The target is a DUF768 domain-containing protein from Mesorhizobium.

Target sequence: MRQRAEKFLDEWIEKYDLIQGCSGRDQTEIERLAQRLIADAEAEGINETDLTEAFNDDTRYSALAGLLVPKD

Starting minibinder sequence: PPPLLPEEEQALLVEMYRRVNEVVKDADDIEGMKGVIKYFNEAMPSFSPEGKEIIIDMIRYLIKQILAAAIRQMREREAKNGKGGKKKNN

Predicted structure:
């Protein structure tokens, strides 16, 4: 479930062009997007609890530490 | 094996990664996280394709944190809605 939710989020973020566009949206627009996200995720069988876990479990982001500040 | 990044890019990306980790300490600071995304998008065009990919991963992480914060704030506002409002003395 968590891997499916993360893939869903990556695709959803791309669908709404948020890489480039998120910083230009105000609070009302961001909240509208969040409501849309919840509805779109439920349509894919991903409930709000699954989304919350995916927000907190970003293995790809954590792995960047090894690429940028090597432990060796 | 280490990634194949120019040395200047690696130093900049390390600082950007550190900034992401700092701004997300206040999990409800949507404006702060938006500001970091704006800065990253302004810097990203000058990076190699490999550097851009790393910046995009950092931006994607910030977007997830912004959406999580927005959901928490909407839920909190709805819990308080009977006390809150723009005109309390109607």
């Amino acid at each position: 479930m968590r891997q499916r939710a993360e893939k869903f989020l990556d695709e959803w973020i791309e669908k709404y062009d948020l890489i480039q566009g998120c910083s230009g949206r105000d609070q009302t627009e961001i909240e509208r997007l969040a409501q849309r996200l919840i509805a779109d995720a439920e349509a894919e069988g991903i409930n709000e609890t699954d989304l919350t876990e995916a927000f907190n479990d970003d293995t790809r982001y954590s792995a960047l530490a090894g690429l940028l500040v090597p432990k060796d | 094996p280490p990634p194949l990044l120019p040395e200047e890019e690696q130093a900049l990306l390390v600082e950007m990664y550190r900034r992401v980790n700092e701004v997300v300490k206040d999990a409800d600071d949507i404006e702060g996280m938006k500001g970091v995304i704006k800065y990253f998008n302004e810097a990203m065009p000058s990076f190699s394709p490999e550097g851009k990919e790393i910046i995009i991963d950092m931006i994607r992480y910030l977007i997830k944190q912004i959406l999580a914060a927005a959901i928490r704030q909407m839920r909190e506002r709805e819990a308080k809605n009977g006390k809150g409002g723009k005109k309390k003395n109607n």

Every structure here is a computed model, and every binding outcome is a prediction rather than a measurement.

## Step 1: Y17L and G32L

The binder's Tyr17, on helix 1, lies against target Tyr61, Leu64, Ala65 and Leu68 and hydrogen-bonds to that tyrosine's backbone. Binder Gly32, on helix 2, has no steady contact.

In silico, these mutations should not alter affinity, so the starting design remains the baseline. Leu17 gives up the hydrogen bond and target Leu64, and Leu32 adds no contact. The remaining hydrophobic packing may be enough.

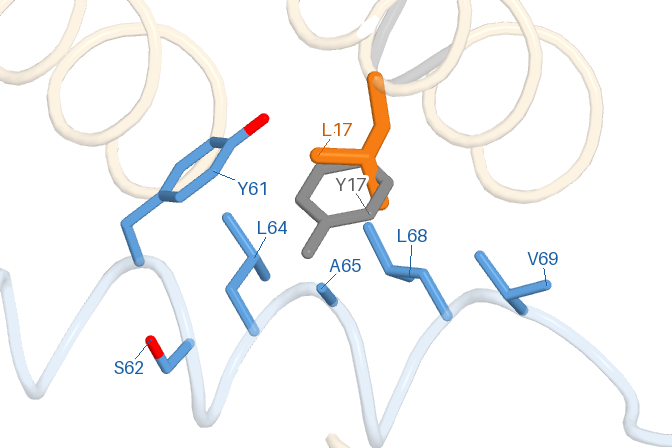
Y17L, with the old side chain gray, the new one orange, and target residues including Tyr61, Leu64 and Leu68 blue. In every panel, a dashed line is a polar contact in that particular model; the text follows the consensus of the predictions, so the two can differ.

## Step 2: N41A and A70D

On binder helix 2, Asn41 hydrogen-bonds to the backbone of target Ile19 and touches Gln20. On helix 3, Ala70 grazes target Ile30, Glu31 and Ala34.

What the pair does to predicted binding is weaken it. Ala41 loses the hydrogen bond, Asp70 brings negative charge beside target Glu31, and binder Gln73 loses its bond to target Gln27. Charge repulsion is a plausible cause, though neither mutation is tested alone.

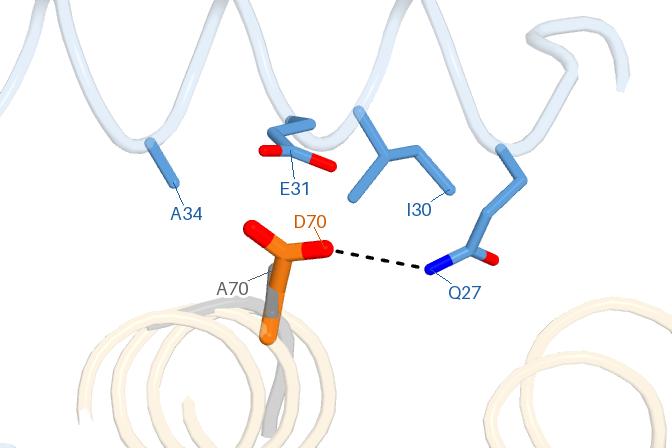
A70D beside target Gln27, Ile30, Glu31 and Ala34.

## Step 3: K64F and M74Q

Both sit on binder helix 3. Lys64 rests against target Leu9, Ile13 and Phe55 and forms a salt bridge with Asp10. Binder Met74 meets target Glu31, Ala34 and Gln35.

The variant's affinity is estimated to be close to the baseline's. Phe64 keeps the hydrophobic contacts without the bridge, and Gln74 keeps only target Gln35. A new bridge from binder Arg60 to target Glu6 may compensate.

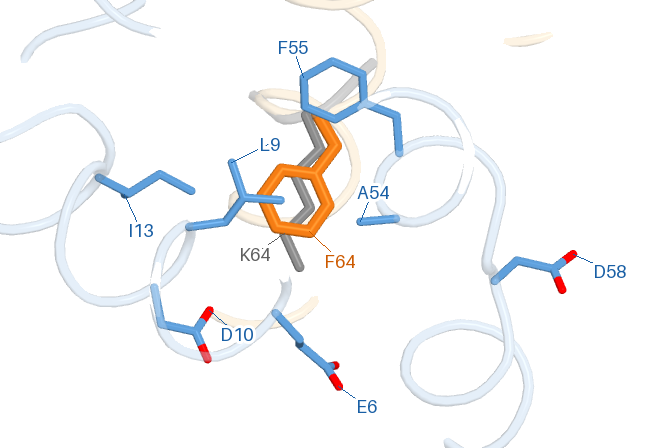
K64F among target Leu9, Asp10, Ile13 and Phe55.

## Step 4: K64M and I66M

Binder Lys64, the partner of target Asp10, now changes alongside Ile66, which touches target Cys22 and Ile30.

If I had to sum up the prediction in a word, it'd be neutral. Met64 retains only target Phe55, and Met66 only target Cys22. Both positions seem able to spare some contact.

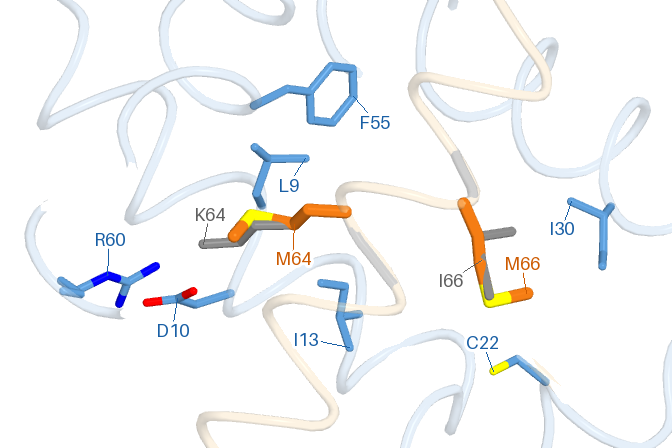
K64M and I66M with target Asp10, Cys22, Ile30 and Phe55.

## Step 5: R60E and A68Y

The binder's Arg60, on helix 3, bridges to target Asp10 but sits near the target's own Arg60. Binder Ala68 touches target Phe55.

With both mutations in, predicted affinity is maintained. Glu60 now pairs with target Arg60 and sits near Asp10, while Tyr68 adds target Thr52. With opposite charges so close together on the target, reversing the binder's charge probably just swaps attraction and repulsion.

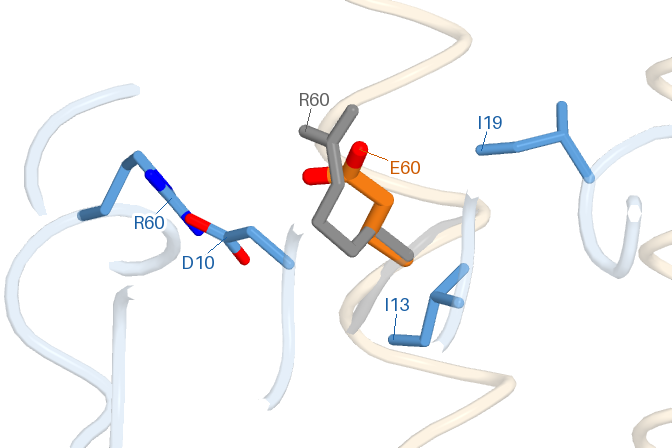
R60E near target Asp10, Ile13, Ile19 and Arg60.

## Step 6: K38L and K64R

Binder Lys38, on helix 2, only brushes target Ser23, while Lys64 spans target Asp10 and the neighboring hydrophobic patch.

The computed verdict is an equivalent binder. Leu38 stays peripheral. Arg64 bridges to target Glu6 and Asp10 and bonds to the backbone of Ala54, but leaves Leu9 and Ile13. The polar gains may merely offset lost packing.

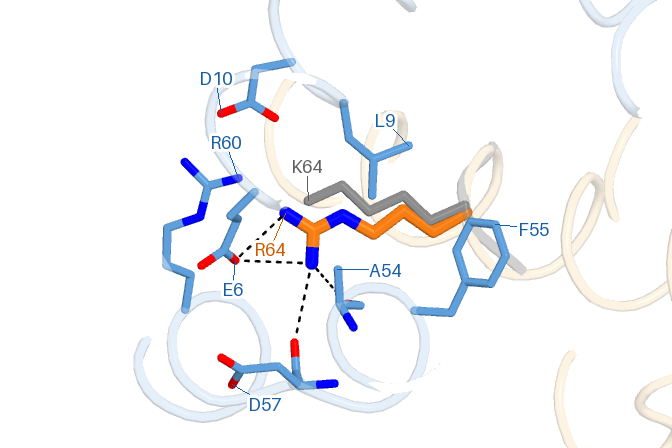
K64R with target Glu6, Asp10, Ala54 and Phe55.

## Step 7: Q10V and Y61H

Gln10, on binder helix 1, hydrogen-bonds to the backbone of target Leu68. Binder Tyr61, on helix 3, leans on the target's Asp58 and Tyr61.

In silico, this pair should raise affinity, and it becomes the baseline. Val10 has no steady contact, whereas His61 keeps both neighbors and adds a hydrogen bond to target Asp58. A ring nitrogen donating to that carboxylate is an appealing explanation, but Q10V may contribute too.

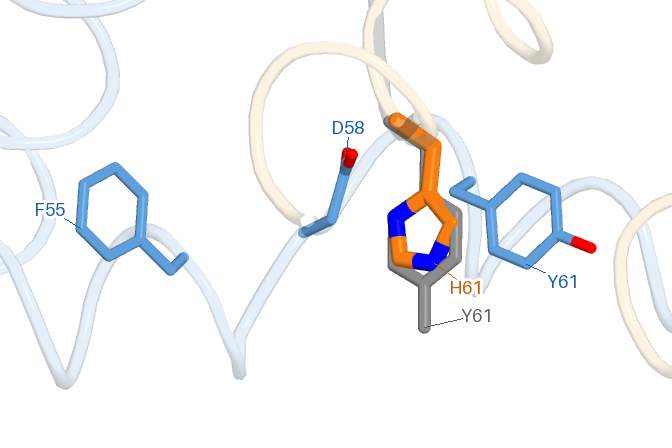
Y61H beside target Phe55, Asp58 and Tyr61.

## Step 8: A27P and G85P

The binder's Ala27 and Gly85 lie in loops, without lasting target contact.

What these mutations do to modeled binding is leave it as is. Proline can stiffen a loop, but neither new residue engages the target.

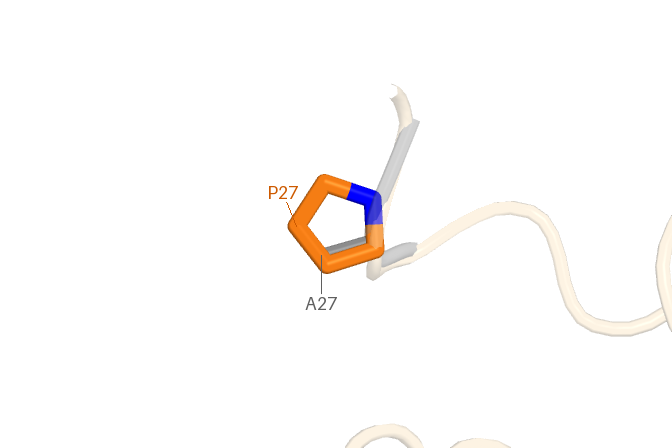
A27P, with no target residue close enough to draw.

## Step 9: K34Y and I66W

Binder Lys34, on helix 2, touches target Ser23 and Ile30 and hydrogen-bonds to the backbone of Arg25, in a loop. Binder Ile66 also meets target Ile30.

Affinity is estimated to be lower than the baseline's. Tyr34 bonds to the backbone of target Gly24 instead, both new rings contact Cys22, and binder Ile63 loses its hold on that cysteine. The added bulk may disturb the fit here.

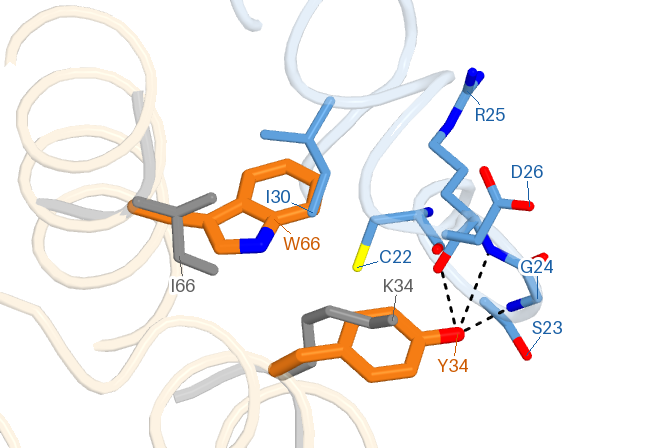
K34Y and I66W around target Cys22, Gly24, Arg25 and Ile30.

## Step 10: R60K and K64L

In the current baseline, binder Arg60 touches target Asp10 and Ile13. Binder Lys64 bridges to target Asp10 and Asp58 while covering Leu9, Ile13 and Phe55.

In a word, the forecast is neutral. Leu64 keeps target Leu9 and Phe55, and Lys60 takes up a bridge to Asp10, perhaps covering for the charge removed at 64.

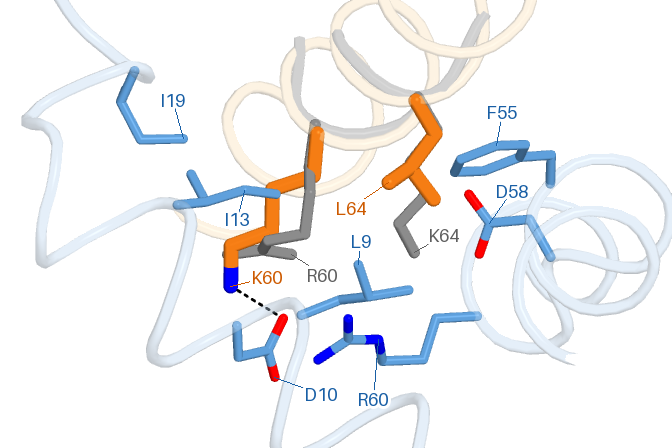
K64L and R60K with target Leu9, Asp10, Phe55 and Asp58.

## Step 11: R60Y and I63M

Binder Arg60 lies along target Asp10 and Ile13. A helical turn later, Ile63 nestles among target Ile13, Leu18, Ile19 and Cys22.

With these two in place, predicted affinity worsens. Met63 loses target Ile19, Tyr60 picks it up, and binder Ile37 leaves target Ser23. A rigid ring beside a longer side chain may fit poorly, but the contacts offer no clear explanation.

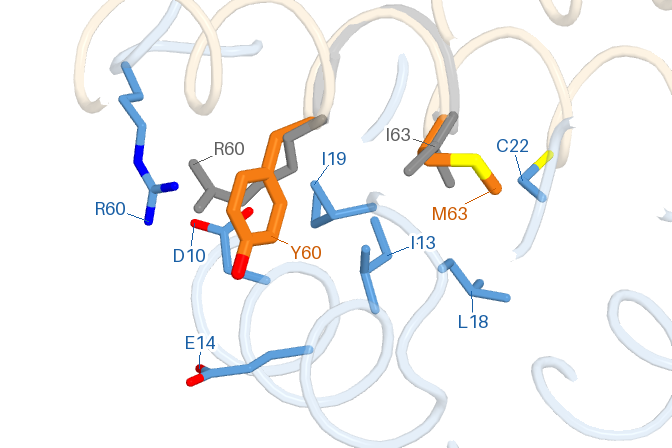
R60Y and I63M against target Asp10, Ile13, Leu18, Ile19 and Cys22.

## Step 12: N21T and Q65Y

Asn21, on binder helix 1, hydrogen-bonds to target Tyr61. Gln65, on helix 3, bonds to the backbone of target Phe55.

The modeled verdict is an impaired binder. Thr21 preserves its bond, but Tyr65 has no steady contact. Losing the glutamine's backbone bond looks the likelier cause, although the pair doesn't isolate it.

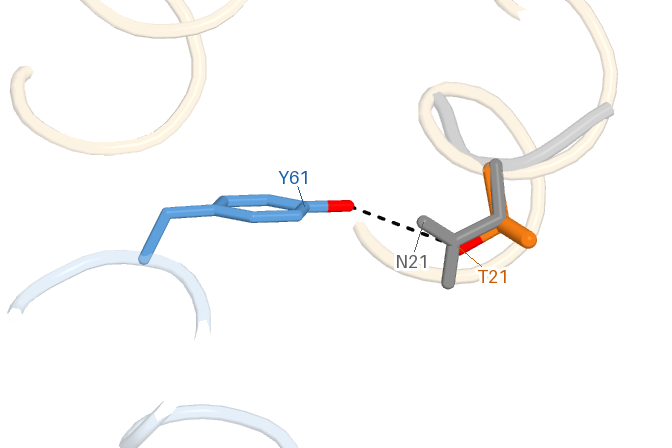
N21T next to target Tyr61.

## Step 13: I54L and I59M

On binder helix 3, Ile54 touches target Leu64 and Leu67, and Ile59 touches target Ile19.

In silico, these mutations should leave affinity about the same. Leu54 keeps target Leu64 and Met59 keeps Ile19, though some nearby contacts slip. Hydrophobic character may matter more here than exact shape.

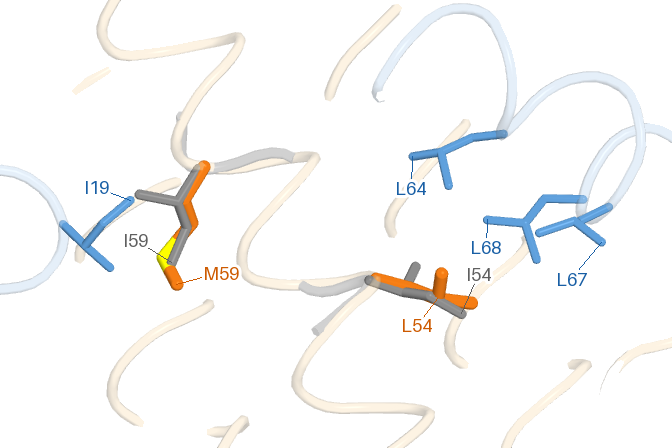
I54L and I59M with target Ile19, Leu64 and Leu67.

## Step 14: K34E and R75N

Binder Lys34 holds the backbone of target Arg25, while Arg75, far along helix 3, forms a salt bridge with target Glu48.

The expected effect on binding is to weaken it. Glu34 only skims the target, and Asn75 replaces the bridge with a hydrogen bond. Glutamate cannot donate a hydrogen bond as lysine does, and removing positive charge probably suits this acidic target poorly.

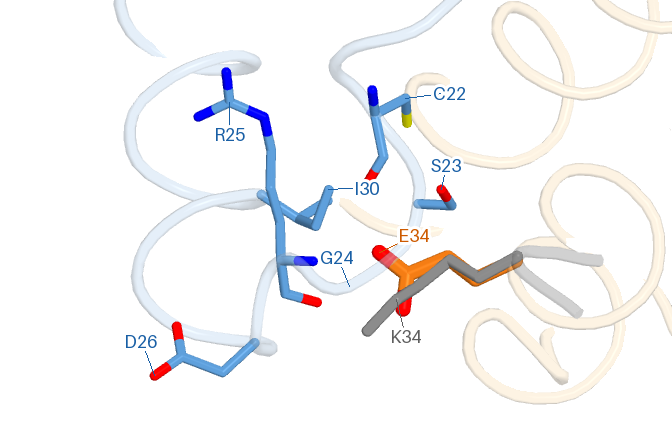
K34E near target Ser23, Arg25, Asp26 and Ile30.

## Step 15: A27P and N41L

The binder's loop residue Ala27 has no steady partner. Its Asn41 currently hydrogen-bonds to target Gln20 and the backbone of Ile19.

Estimated affinity stays close to the baseline's. Pro27 remains uninvolved, and Leu41 rests on target Gln20 without either bond. Those bonds appear dispensable, which hints that Asp70 was the trouble in step 2, though leucine may simply fill space that alanine cannot.

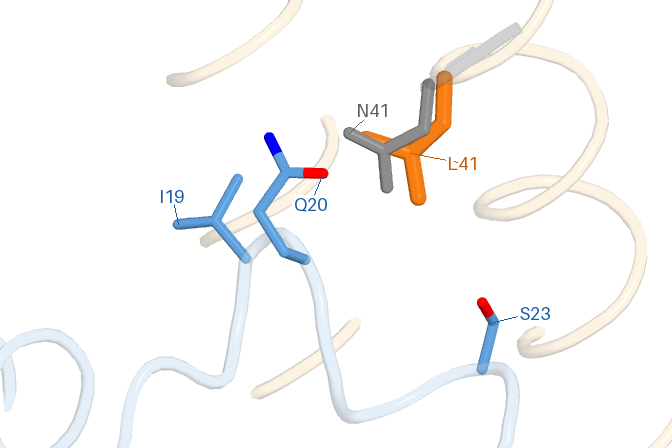
N41L beside target Ile19, Gln20 and Ser23.

## Step 16: M44R and I63V

Met44, on binder helix 2, hardly reaches target Gln20. Binder Ile63 sits among target Ile13, Leu18, Ile19 and Cys22.

My one word for this prediction is better, and the pair joins the baseline. Arg44 hydrogen-bonds to target Gln20. Val63 releases target Ile19, which binder Arg60 now touches. The new bond, an easier fit for the smaller valine, or both could be responsible.

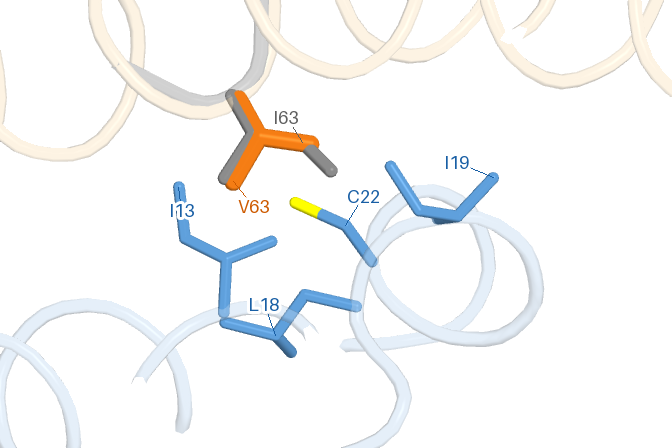
I63V among target Ile13, Leu18, Ile19 and Cys22.

## Step 17: V14P and Y39E

Val14, on binder helix 1, touches target Leu68 and Pro70. Binder Tyr39, on helix 2, makes no lasting contact.

With both changed, computed affinity holds steady. Pro14 keeps target Leu68, and Glu39 stays out of the interface. Proline usually strains a helix, so I wouldn't generalize from this tolerance.

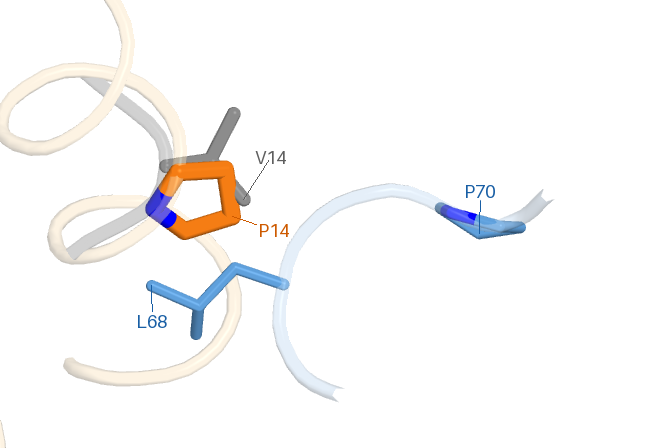
V14P with target Leu68 and Pro70.

## Step 18: V20T and I54M

Binder Val20, on helix 1, rests against target Tyr61, and binder Ile54 against target Leu64 and Leu67.

The predicted verdict is an equivalent binder. Thr20, shaped much like valine, keeps its contact. Met54 adds target Leu68, and binder Met58 reaches Leu64. Extra contact may bring little on a patch that is already covered.

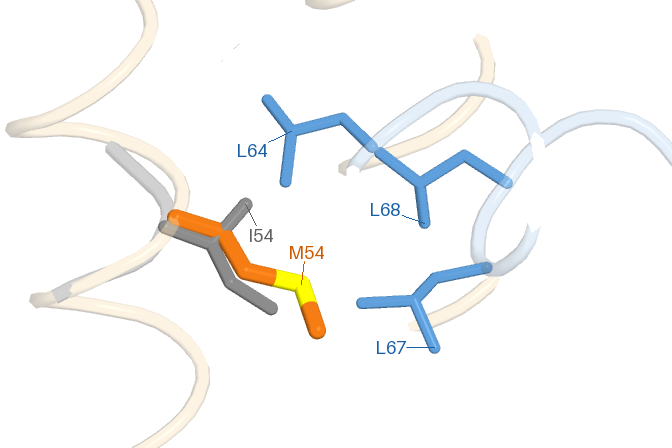
I54M against target Leu64, Leu67 and Leu68.

## Step 19: M74I and K83I

Binder Met74 touches target Glu31 and Gln35, while Lys83, in the binder's tail, has no steady partner.

In silico, the pair should not shift affinity. Ile74 keeps the same neighbors, Ile83 finds none, and binder Leu67 gains target Trp12. As in step 3, position 74 seems undemanding.

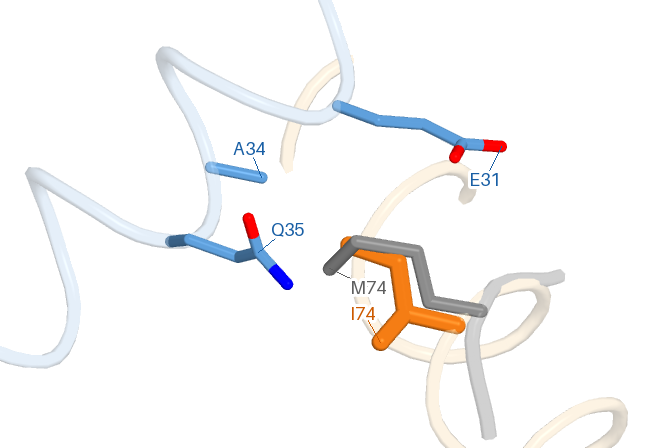
M74I beside target Glu31, Ala34 and Gln35.

## The resulting design

The best design is the baseline from step 16. It carries Q10V, M44R, Y61H and I63V and is predicted to bind better than the start, with a confidently modeled interface.

Final sequence: PPPLLPEEEVALLVEMYRRVNEVVKDADDIEGMKGVIKYFNEARPSFSPEGKEIIIDMIRHLVKQILAAAIRQMREREAKNGKGGKKKNN

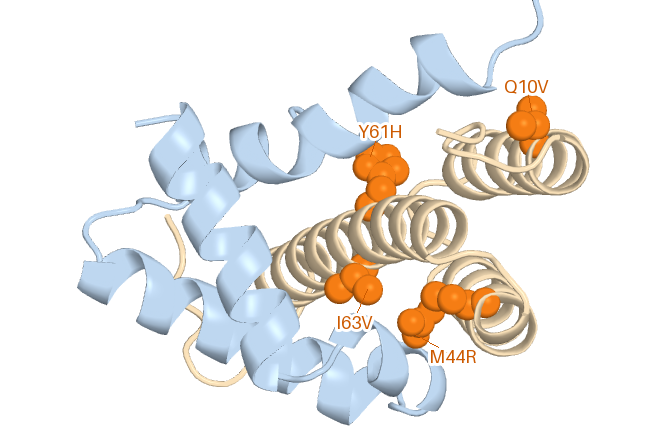
The final complex, with the target pale blue, the binder pale orange, and the side chains changed by Q10V, M44R, Y61H and I63V as orange spheres.

## What this target wants

The predictions favor a hydrophobic face centered on binder helix 3. Val63 meets target Ile13, Leu18 and Cys22, while binder Leu67, Ala68 and Ile71 gather around target Phe55. Binder Leu13, Tyr17 and Ile54 cover the target's Leu64 to Leu68 patch.

Around that face, they favor hydrogen-bond donors: His61 for target Asp58, Arg44 for target Gln20, and Lys34 and Gln65 for the target's backbone. Binder Arg75 and Arg77 complement target Glu48 and Glu31. Binder positions 54, 64 and 74 accept several side chains without predicted gain.

The models disfavor paired aromatics at binder positions 34 and 66, tyrosine at 60 with methionine at 63, and variants that put an acid at 34 or 70 or tyrosine at 65. Because every mutation came with a partner, each single-position preference is an inference. Together they point to compact hydrophobic side chains near target Cys22, preserved backbone bonds from 34 and 65, and no added negative charge beside target Glu31.